Scientist: The target is the SRCR domain of human neurotrypsin: IRLAGGSSVHEGRVELYHAGQWGTVCDDQWDDADAEVICRQLGLSGIAKAWHQAYFGEGSGPVMLDEVRCTGNELSIEQCPKSSWGEHNCGHKEDAGVSCTP

The starting antibody Fv, numbered sequentially along each chain, is: VH: EVQLVESGGGLVQPGGSLRLSCAASGFTIGYEWMNWVRQAPGKGLEWVGEIRPTPGGDTTHYAESVKGRFTISRDDSKNSLYLQMNSLKTEDTAVYYCARLGVRKIRGNDDDYYKAPWGQGTTVTVSS VL: DIVMTQTPLSLSVTPGQPASISCKSSQSVLENDVYNYLNWVLQKPGQSPQRLIYEGSNRASGVPDRFSGSGSGTDFTLKISRVEAEDVGVYYCMQDKEDITFGQGTKLEIK

Colleague: However plausible they seem, these structures and binding effects are computed, not measured.

Scientist: Is this binder improved by VH Glu32Asp/Val103Ile?

Colleague: Both original residues graze target Gln53, and Val103 also grazes target Glu94. Predicted binding improves slightly, making this the reference, the design that further mutations build on. The replacements remain peripheral, while VH Trp33 gains contact with target Gln53. Subtle repacking may help, but neither mutation can be credited alone.

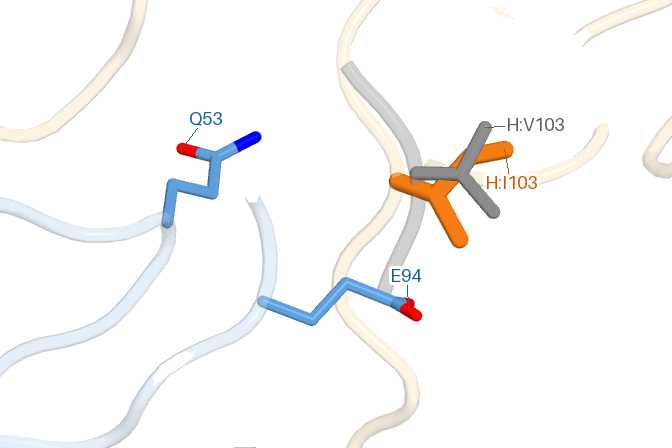
VH Val103Ile near target Gln53 and Glu94, with the old side chain gray, the new one orange and target residues blue. Each close-up shows one of several predicted models, with close polar atoms joined by dashes; a bond that most other predictions lack is treated as absent in the text.

Scientist: VH Asp32Gln/Arg107Asn: good idea or bad idea for binding?

Colleague: Asp32 skims target Gln53, while Arg107 forms salt bridges with target Asp31 and Asp34 and contacts Gln29, Arg69 and Cys70. Bad idea; predicted binding drops. Gln32 stays marginal, and Asn107 makes just a backbone hydrogen bond to target Gln29. Removing positive charge beside an acidic patch may be the cost.

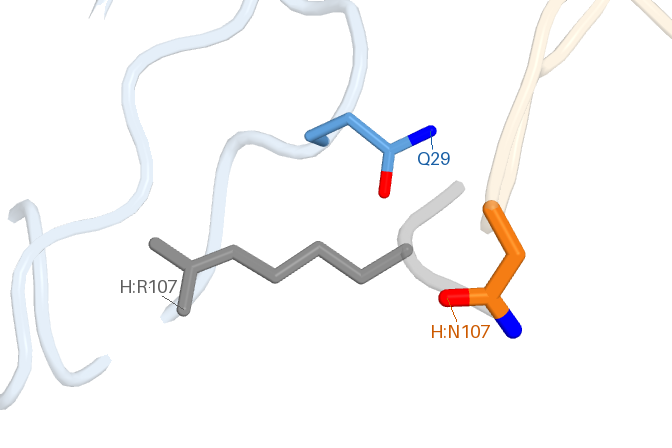
VH Arg107Asn near target Gln29, with the old binder overlaid on the new pose.

Scientist: Evaluate the effect of VH Trp33Tyr/VL Val34Gly on affinity.

Colleague: Trp33 rests against target Gln53 and Lys93, and Val34 against target Asn89. Predicted affinity falls sharply. The binder cannot be placed reliably, so its new contacts are unknown. Shrinking both side chains plausibly removes packing support, though either could be responsible.

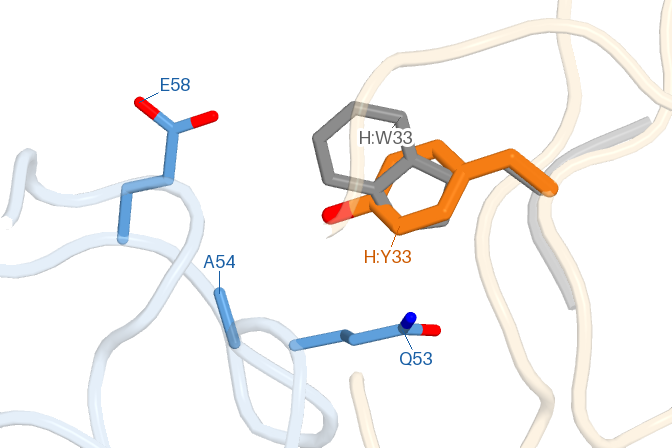
VH Trp33Tyr near target Gln53, Ala54 and Glu58, with the old binder overlaid on the new pose.

Scientist: Does VH Thr54Leu make the association less stable?

Colleague: The threonine's backbone hydrogen-bonds to target Tyr55. Yes, the modelled association becomes less stable. Leucine only brushes that tyrosine, and VH Lys105 loses its salt bridge to target Asp28, suggesting a disturbance that spreads beyond the mutated loop.

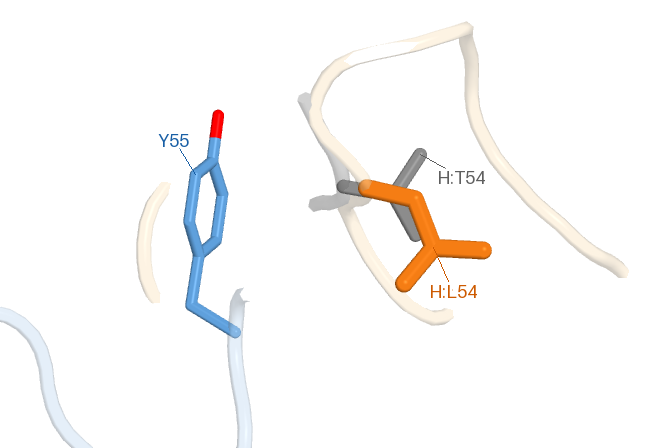
VH Thr54Leu beside target Tyr55.

Scientist: Tell me whether VH Thr54Gln/Lys105Arg affects binding.

Colleague: Thr54 has that bond to target Tyr55; Lys105 pairs with target Asp28 and bonds backbone to backbone with target Gln29. Predicted binding doesn't appear to change, so the reference stays. Gln54 loses the hydrogen bond, as leucine did, while Arg105 keeps the lysine's contacts and adds a salt bridge to target Glu94. A gain may be offsetting a loss.

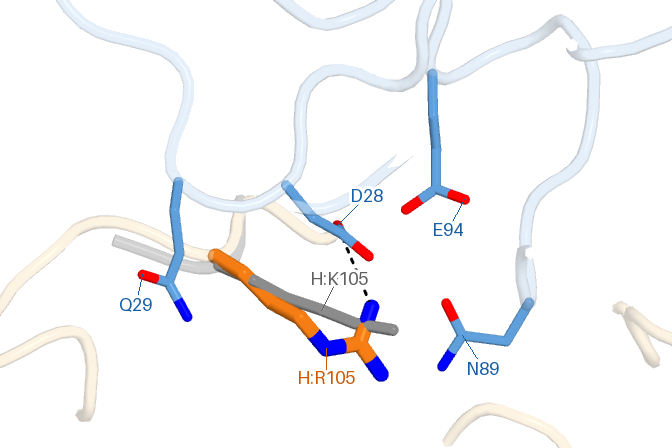
VH Lys105Arg among target Asp28, Gln29, Asn89 and Glu94.

Scientist: Is the binder improved by VH Pro53Leu/Pro55Gly?

Colleague: Both CDR-H2 prolines lie against target Tyr55, and Pro55 also meets target Phe56. It appears not; predicted binding worsens. Leu53 still contacts the tyrosine, but Gly55 trades aromatic packing for a backbone hydrogen bond to it. Replacing two rigid prolines may also loosen the loop.

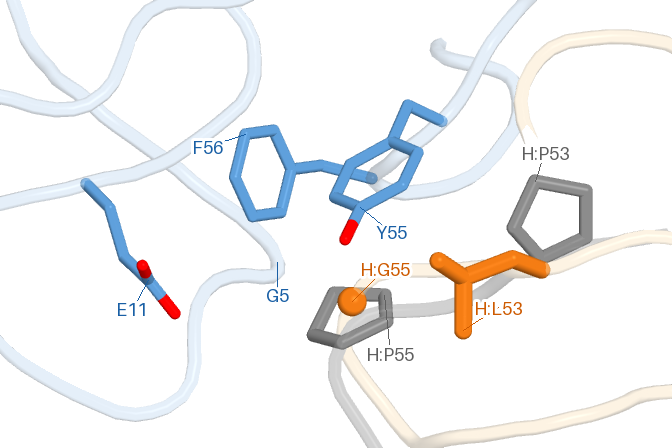
VH Pro53Leu/Pro55Gly near target Tyr55 and Phe56.

Scientist: VL Tyr35Lys: good idea or bad?

Colleague: This CDR-L1 tyrosine covers target Asn89, Cys90, Gly91 and Glu94. Good idea: predicted affinity rises, and this becomes the reference. Lysine retains packing with target Asn89 and Cys90 and forms a salt bridge to Glu94. That glutamate also gains a hydrogen bond from VL Tyr37 and no longer sits close to VL Glu55. Better charge matching is the likely benefit.

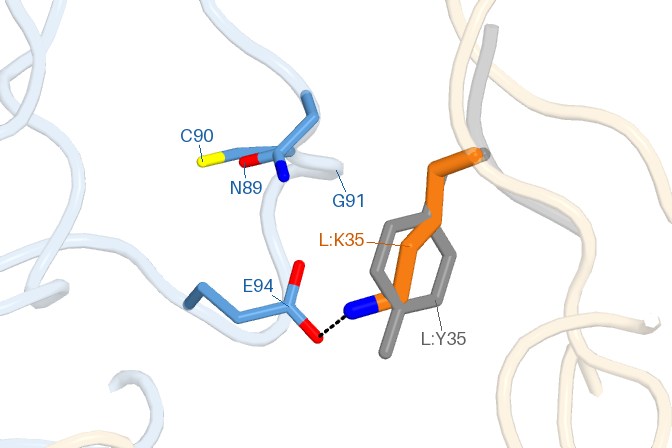
VL Tyr35Lys beside target Asn89, Cys90, Gly91 and Glu94.

Scientist: Evaluate VH Lys105Arg/VL Lys35Tyr for its effect on affinity.

Colleague: Lys105 contacts target Asp28 and Gln29, and Lys35 pairs with target Glu94. Computed affinity decreases. Arg105 keeps the same partners, while the restored tyrosine packs without a salt bridge. Since this undoes the previous step, the tyrosine is the likelier cause.

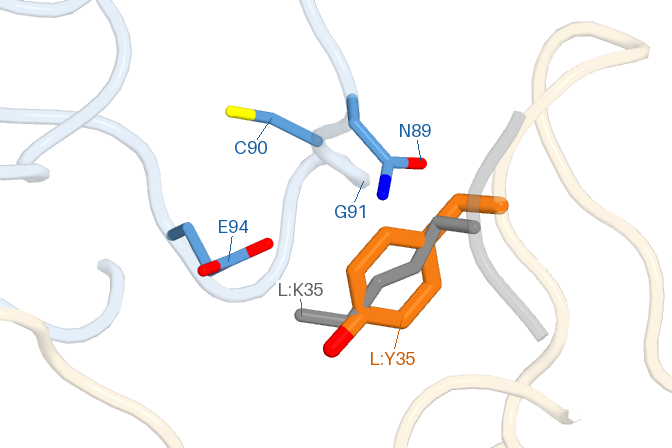
VL Lys35Tyr beside target Asn89, Cys90, Gly91 and Glu94.

Scientist: Does VL Lys97Leu destabilize the complex?

Colleague: This CDR-L3 lysine hydrogen-bonds to target Lys93 through its backbone. No, predicted stability is about the same, and the reference stands. Leucine makes the same bond, which probably explains why swapping the side chain matters little.

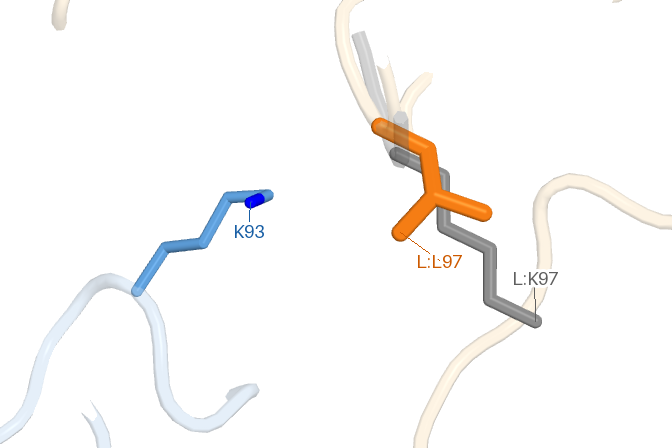
VL Lys97Leu next to target Lys93.

Scientist: Tell me whether VH Ile103Ala affects binding.

Colleague: This CDR-H3 isoleucine makes only glancing contact with target Gln53. It seems to: predicted binding weakens. Alanine's contact is similarly faint, so direct contacts don't explain the result. VL Tyr37 loses its bond to target Glu94, hinting that bulk here supports the surrounding interface.

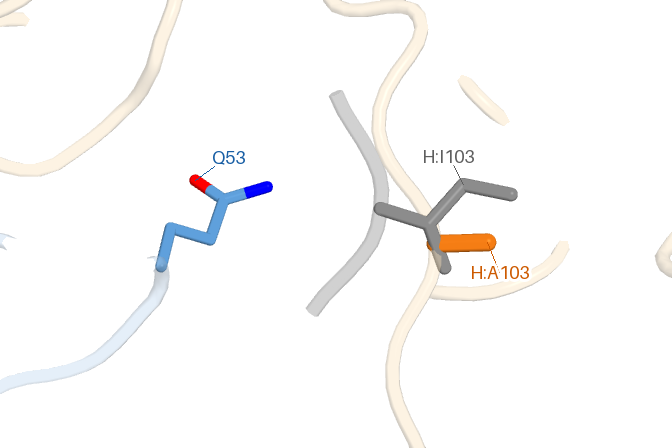
VH Ile103Ala near target Gln53.

Scientist: Is the binder improved by VH Pro55Asn/VL Asn32Thr?

Colleague: Pro55 sits on target Tyr55 and Phe56; Asn32 touches target His88 and bonds to the backbone of Cys90. It appears not; predicted binding hardly changes, and neither mutation is kept. Asn55 preserves the aromatic packing and adds hydrogen bonds to the backbone of target Gly5 and Tyr55. Thr32 keeps the Cys90 bond and leans on target Gly91. Both seem adequate substitutes.

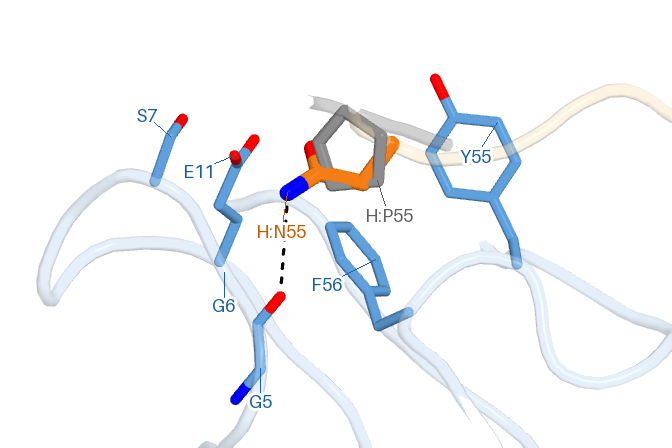
VH Pro55Asn near target Gly5, Tyr55 and Phe56.

Scientist: VH Tyr31Leu: good or bad for binding?

Colleague: This CDR-H1 tyrosine lies against target Lys49 and Trp51. Neither, really. Predicted binding holds steady, and tyrosine stays. Leucine only skims target Trp51 and Gln53, suggesting that the ring's packing contributes little.

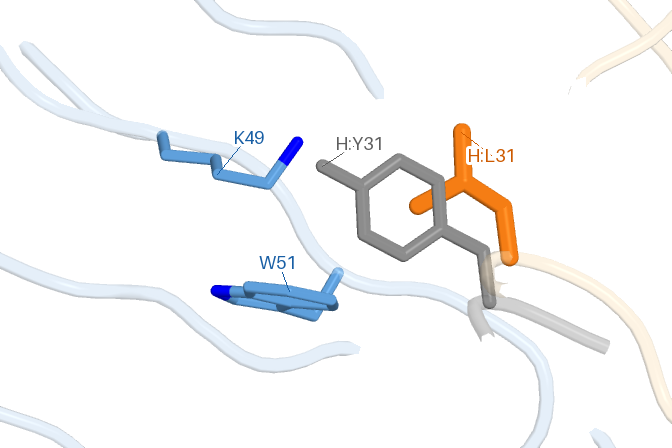
VH Tyr31Leu beside target Lys49 and Trp51.

Scientist: Evaluate the effect of VH Tyr31Trp/Arg107Met on affinity.

Colleague: Tyr31 has that same packing, and Arg107 pairs with target Asp31 and Asp34. Affinity is predicted to decrease. Tryptophan preserves the tyrosine's contacts, while methionine holds target Gln29 but cannot form salt bridges. As with asparagine, losing the charge at 107 is the suspect, though neither step isolates it.

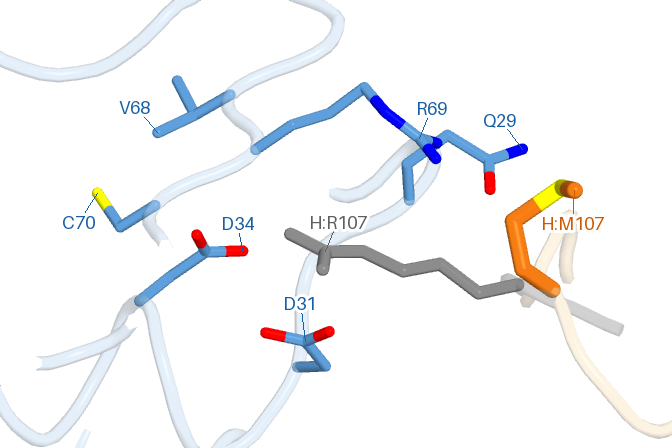
VH Arg107Met near target Gln29, Asp31, Asp34 and Arg69.

Scientist: Does VL Asn32Ser make the association less stable?

Colleague: Asn32 meets target His88 and hydrogen-bonds to the backbone of Cys90. No, modelled stability is about the same, leaving the reference unchanged. The shorter serine scarcely reaches either residue or target Gly91, so the asparagine's contacts look dispensable.

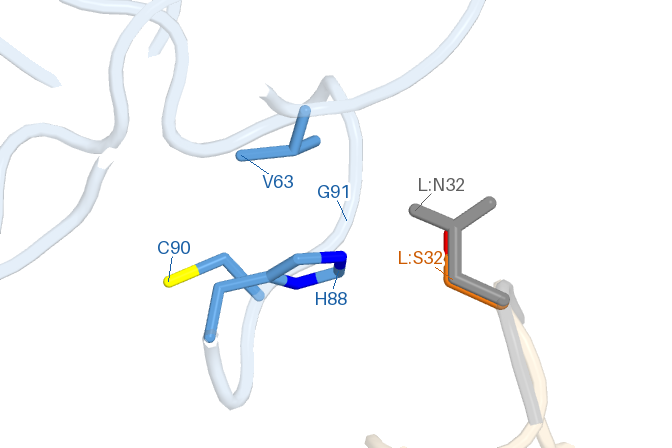
VL Asn32Ser near target His88, Cys90 and Gly91.

Scientist: Tell me whether VH Pro55Arg/VL Lys35Tyr affects binding.

Colleague: Pro55 rests on target Tyr55 and Phe56, and Lys35 pairs with target Glu94. It seems to: computed binding weakens. Arg55 keeps the aromatic contacts and adds a salt bridge to target Glu11 and a hydrogen bond to target Ser7. Tyr35 again gives up the Glu94 salt bridge, which may outweigh any benefit from arginine.

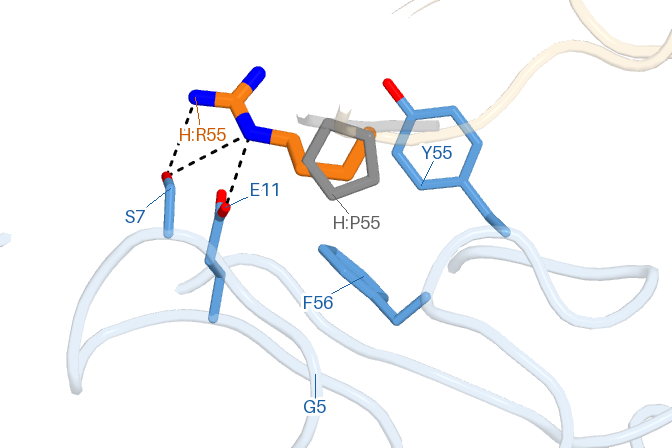
VH Pro55Arg among target Ser7, Glu11, Tyr55 and Phe56.

Scientist: Is the binder improved by VH Arg104Lys/Arg107Lys?

Colleague: In CDR-H3, Arg104 lies against target His52 and Gln53, hydrogen-bonding to the histidine, while Arg107 bridges to target Asp31 and Asp34. It appears so: predicted binding improves, giving a new reference. Lys104 keeps the packing without the hydrogen bond, Lys107 merely grazes target Gln29, and VH Lys105 gains a backbone hydrogen bond to that glutamine. These contacts don't readily explain the gain. If position 107 matters, its positive charge may count for more than specific salt bridges.

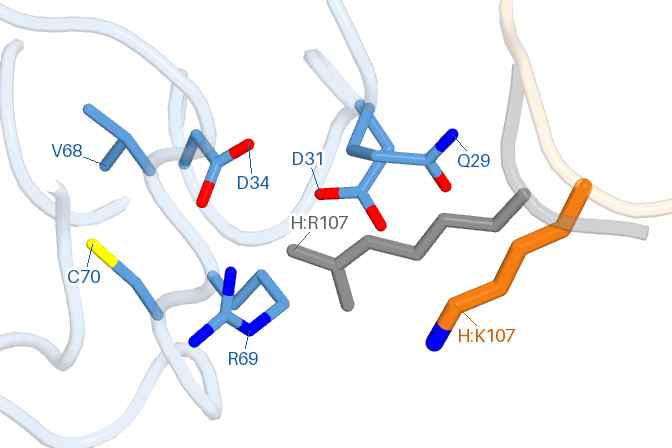
VH Arg107Lys near target Gln29, Asp31, Asp34 and Arg69.

Scientist: VH Arg52Gln/VL Lys97Tyr: good idea or bad?

Colleague: Arg52 sits near the like-charged target Lys93, to which the backbone of Lys97 bonds. Bad idea; predicted binding drops steeply. The binder shifts, Gln52 just brushes target Gly57, and Tyr97 finds no lasting contact. VH Glu50 gains a salt bridge to target Lys93, but VH Lys105 loses contacts with target Asp28 and Gln29. Leucine was tolerated at VL 97, so perhaps the tyrosine ring fits poorly, or Arg52 helps hold the binder's shape.

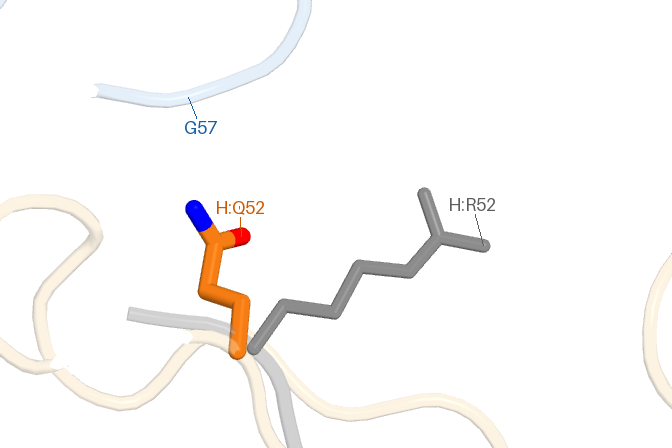
VH Arg52Gln near target Gly57, with the old binder overlaid on the new pose.

Scientist: Which design comes out best overall?

Colleague: The one carrying VH Glu32Asp/Val103Ile/Arg104Lys/Arg107Lys and VL Tyr35Lys. It is predicted to bind far better than the start, with moderate confidence in the modelled interface. Its sequence is: VH: EVQLVESGGGLVQPGGSLRLSCAASGFTIGYDWMNWVRQAPGKGLEWVGEIRPTPGGDTTHYAESVKGRFTISRDDSKNSLYLQMNSLKTEDTAVYYCARLGIKKIKGNDDDYYKAPWGQGTTVTVSS VL: DIVMTQTPLSLSVTPGQPASISCKSSQSVLENDVKNYLNWVLQKPGQSPQRLIYEGSNRASGVPDRFSGSGSGTDFTLKISRVEAEDVGVYYCMQDKEDITFGQGTKLEIK

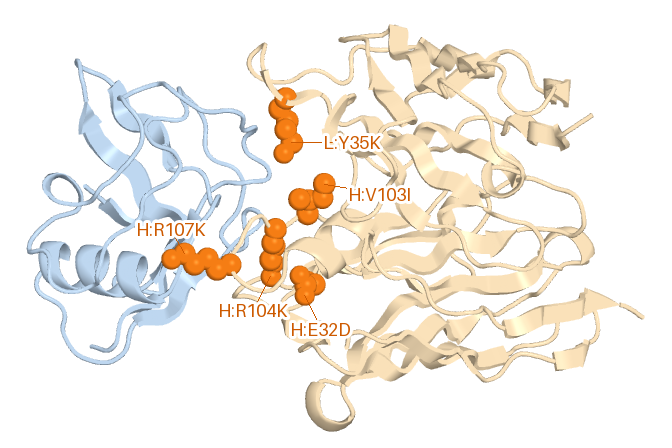
The whole final complex, with the target pale blue, the binder pale orange and side chains that differ from the start as orange spheres.

Scientist: So what does this target want from a binder?

Colleague: Most clearly, the predictions favor lysine at VL 35, pairing with target Glu94 alongside VL Tyr37. In CDR-H3 they favor a bulky aliphatic residue at VH 103 and positive side chains at 104, 105 and 107, near target His52, Asp28 and Gln29 respectively, with lysines doing best. They also favor keeping VH Trp33 against target Gln53 and Lys93, and VH Pro53 and Thr54 by target Tyr55, with a residue at VH 55 that can cover target Tyr55 and Phe56.

VH 31 and VL 32 look more forgiving. The predictions discourage restoring tyrosine at VL 35, or placing alanine at VH 103 or leucine at VH 54. From paired mutations only, they also argue against neutralizing VH 107, removing both CDR-H2 prolines, shrinking VH Trp33 together with VL Val34, and combining VH Arg52Gln with VL Lys97Tyr.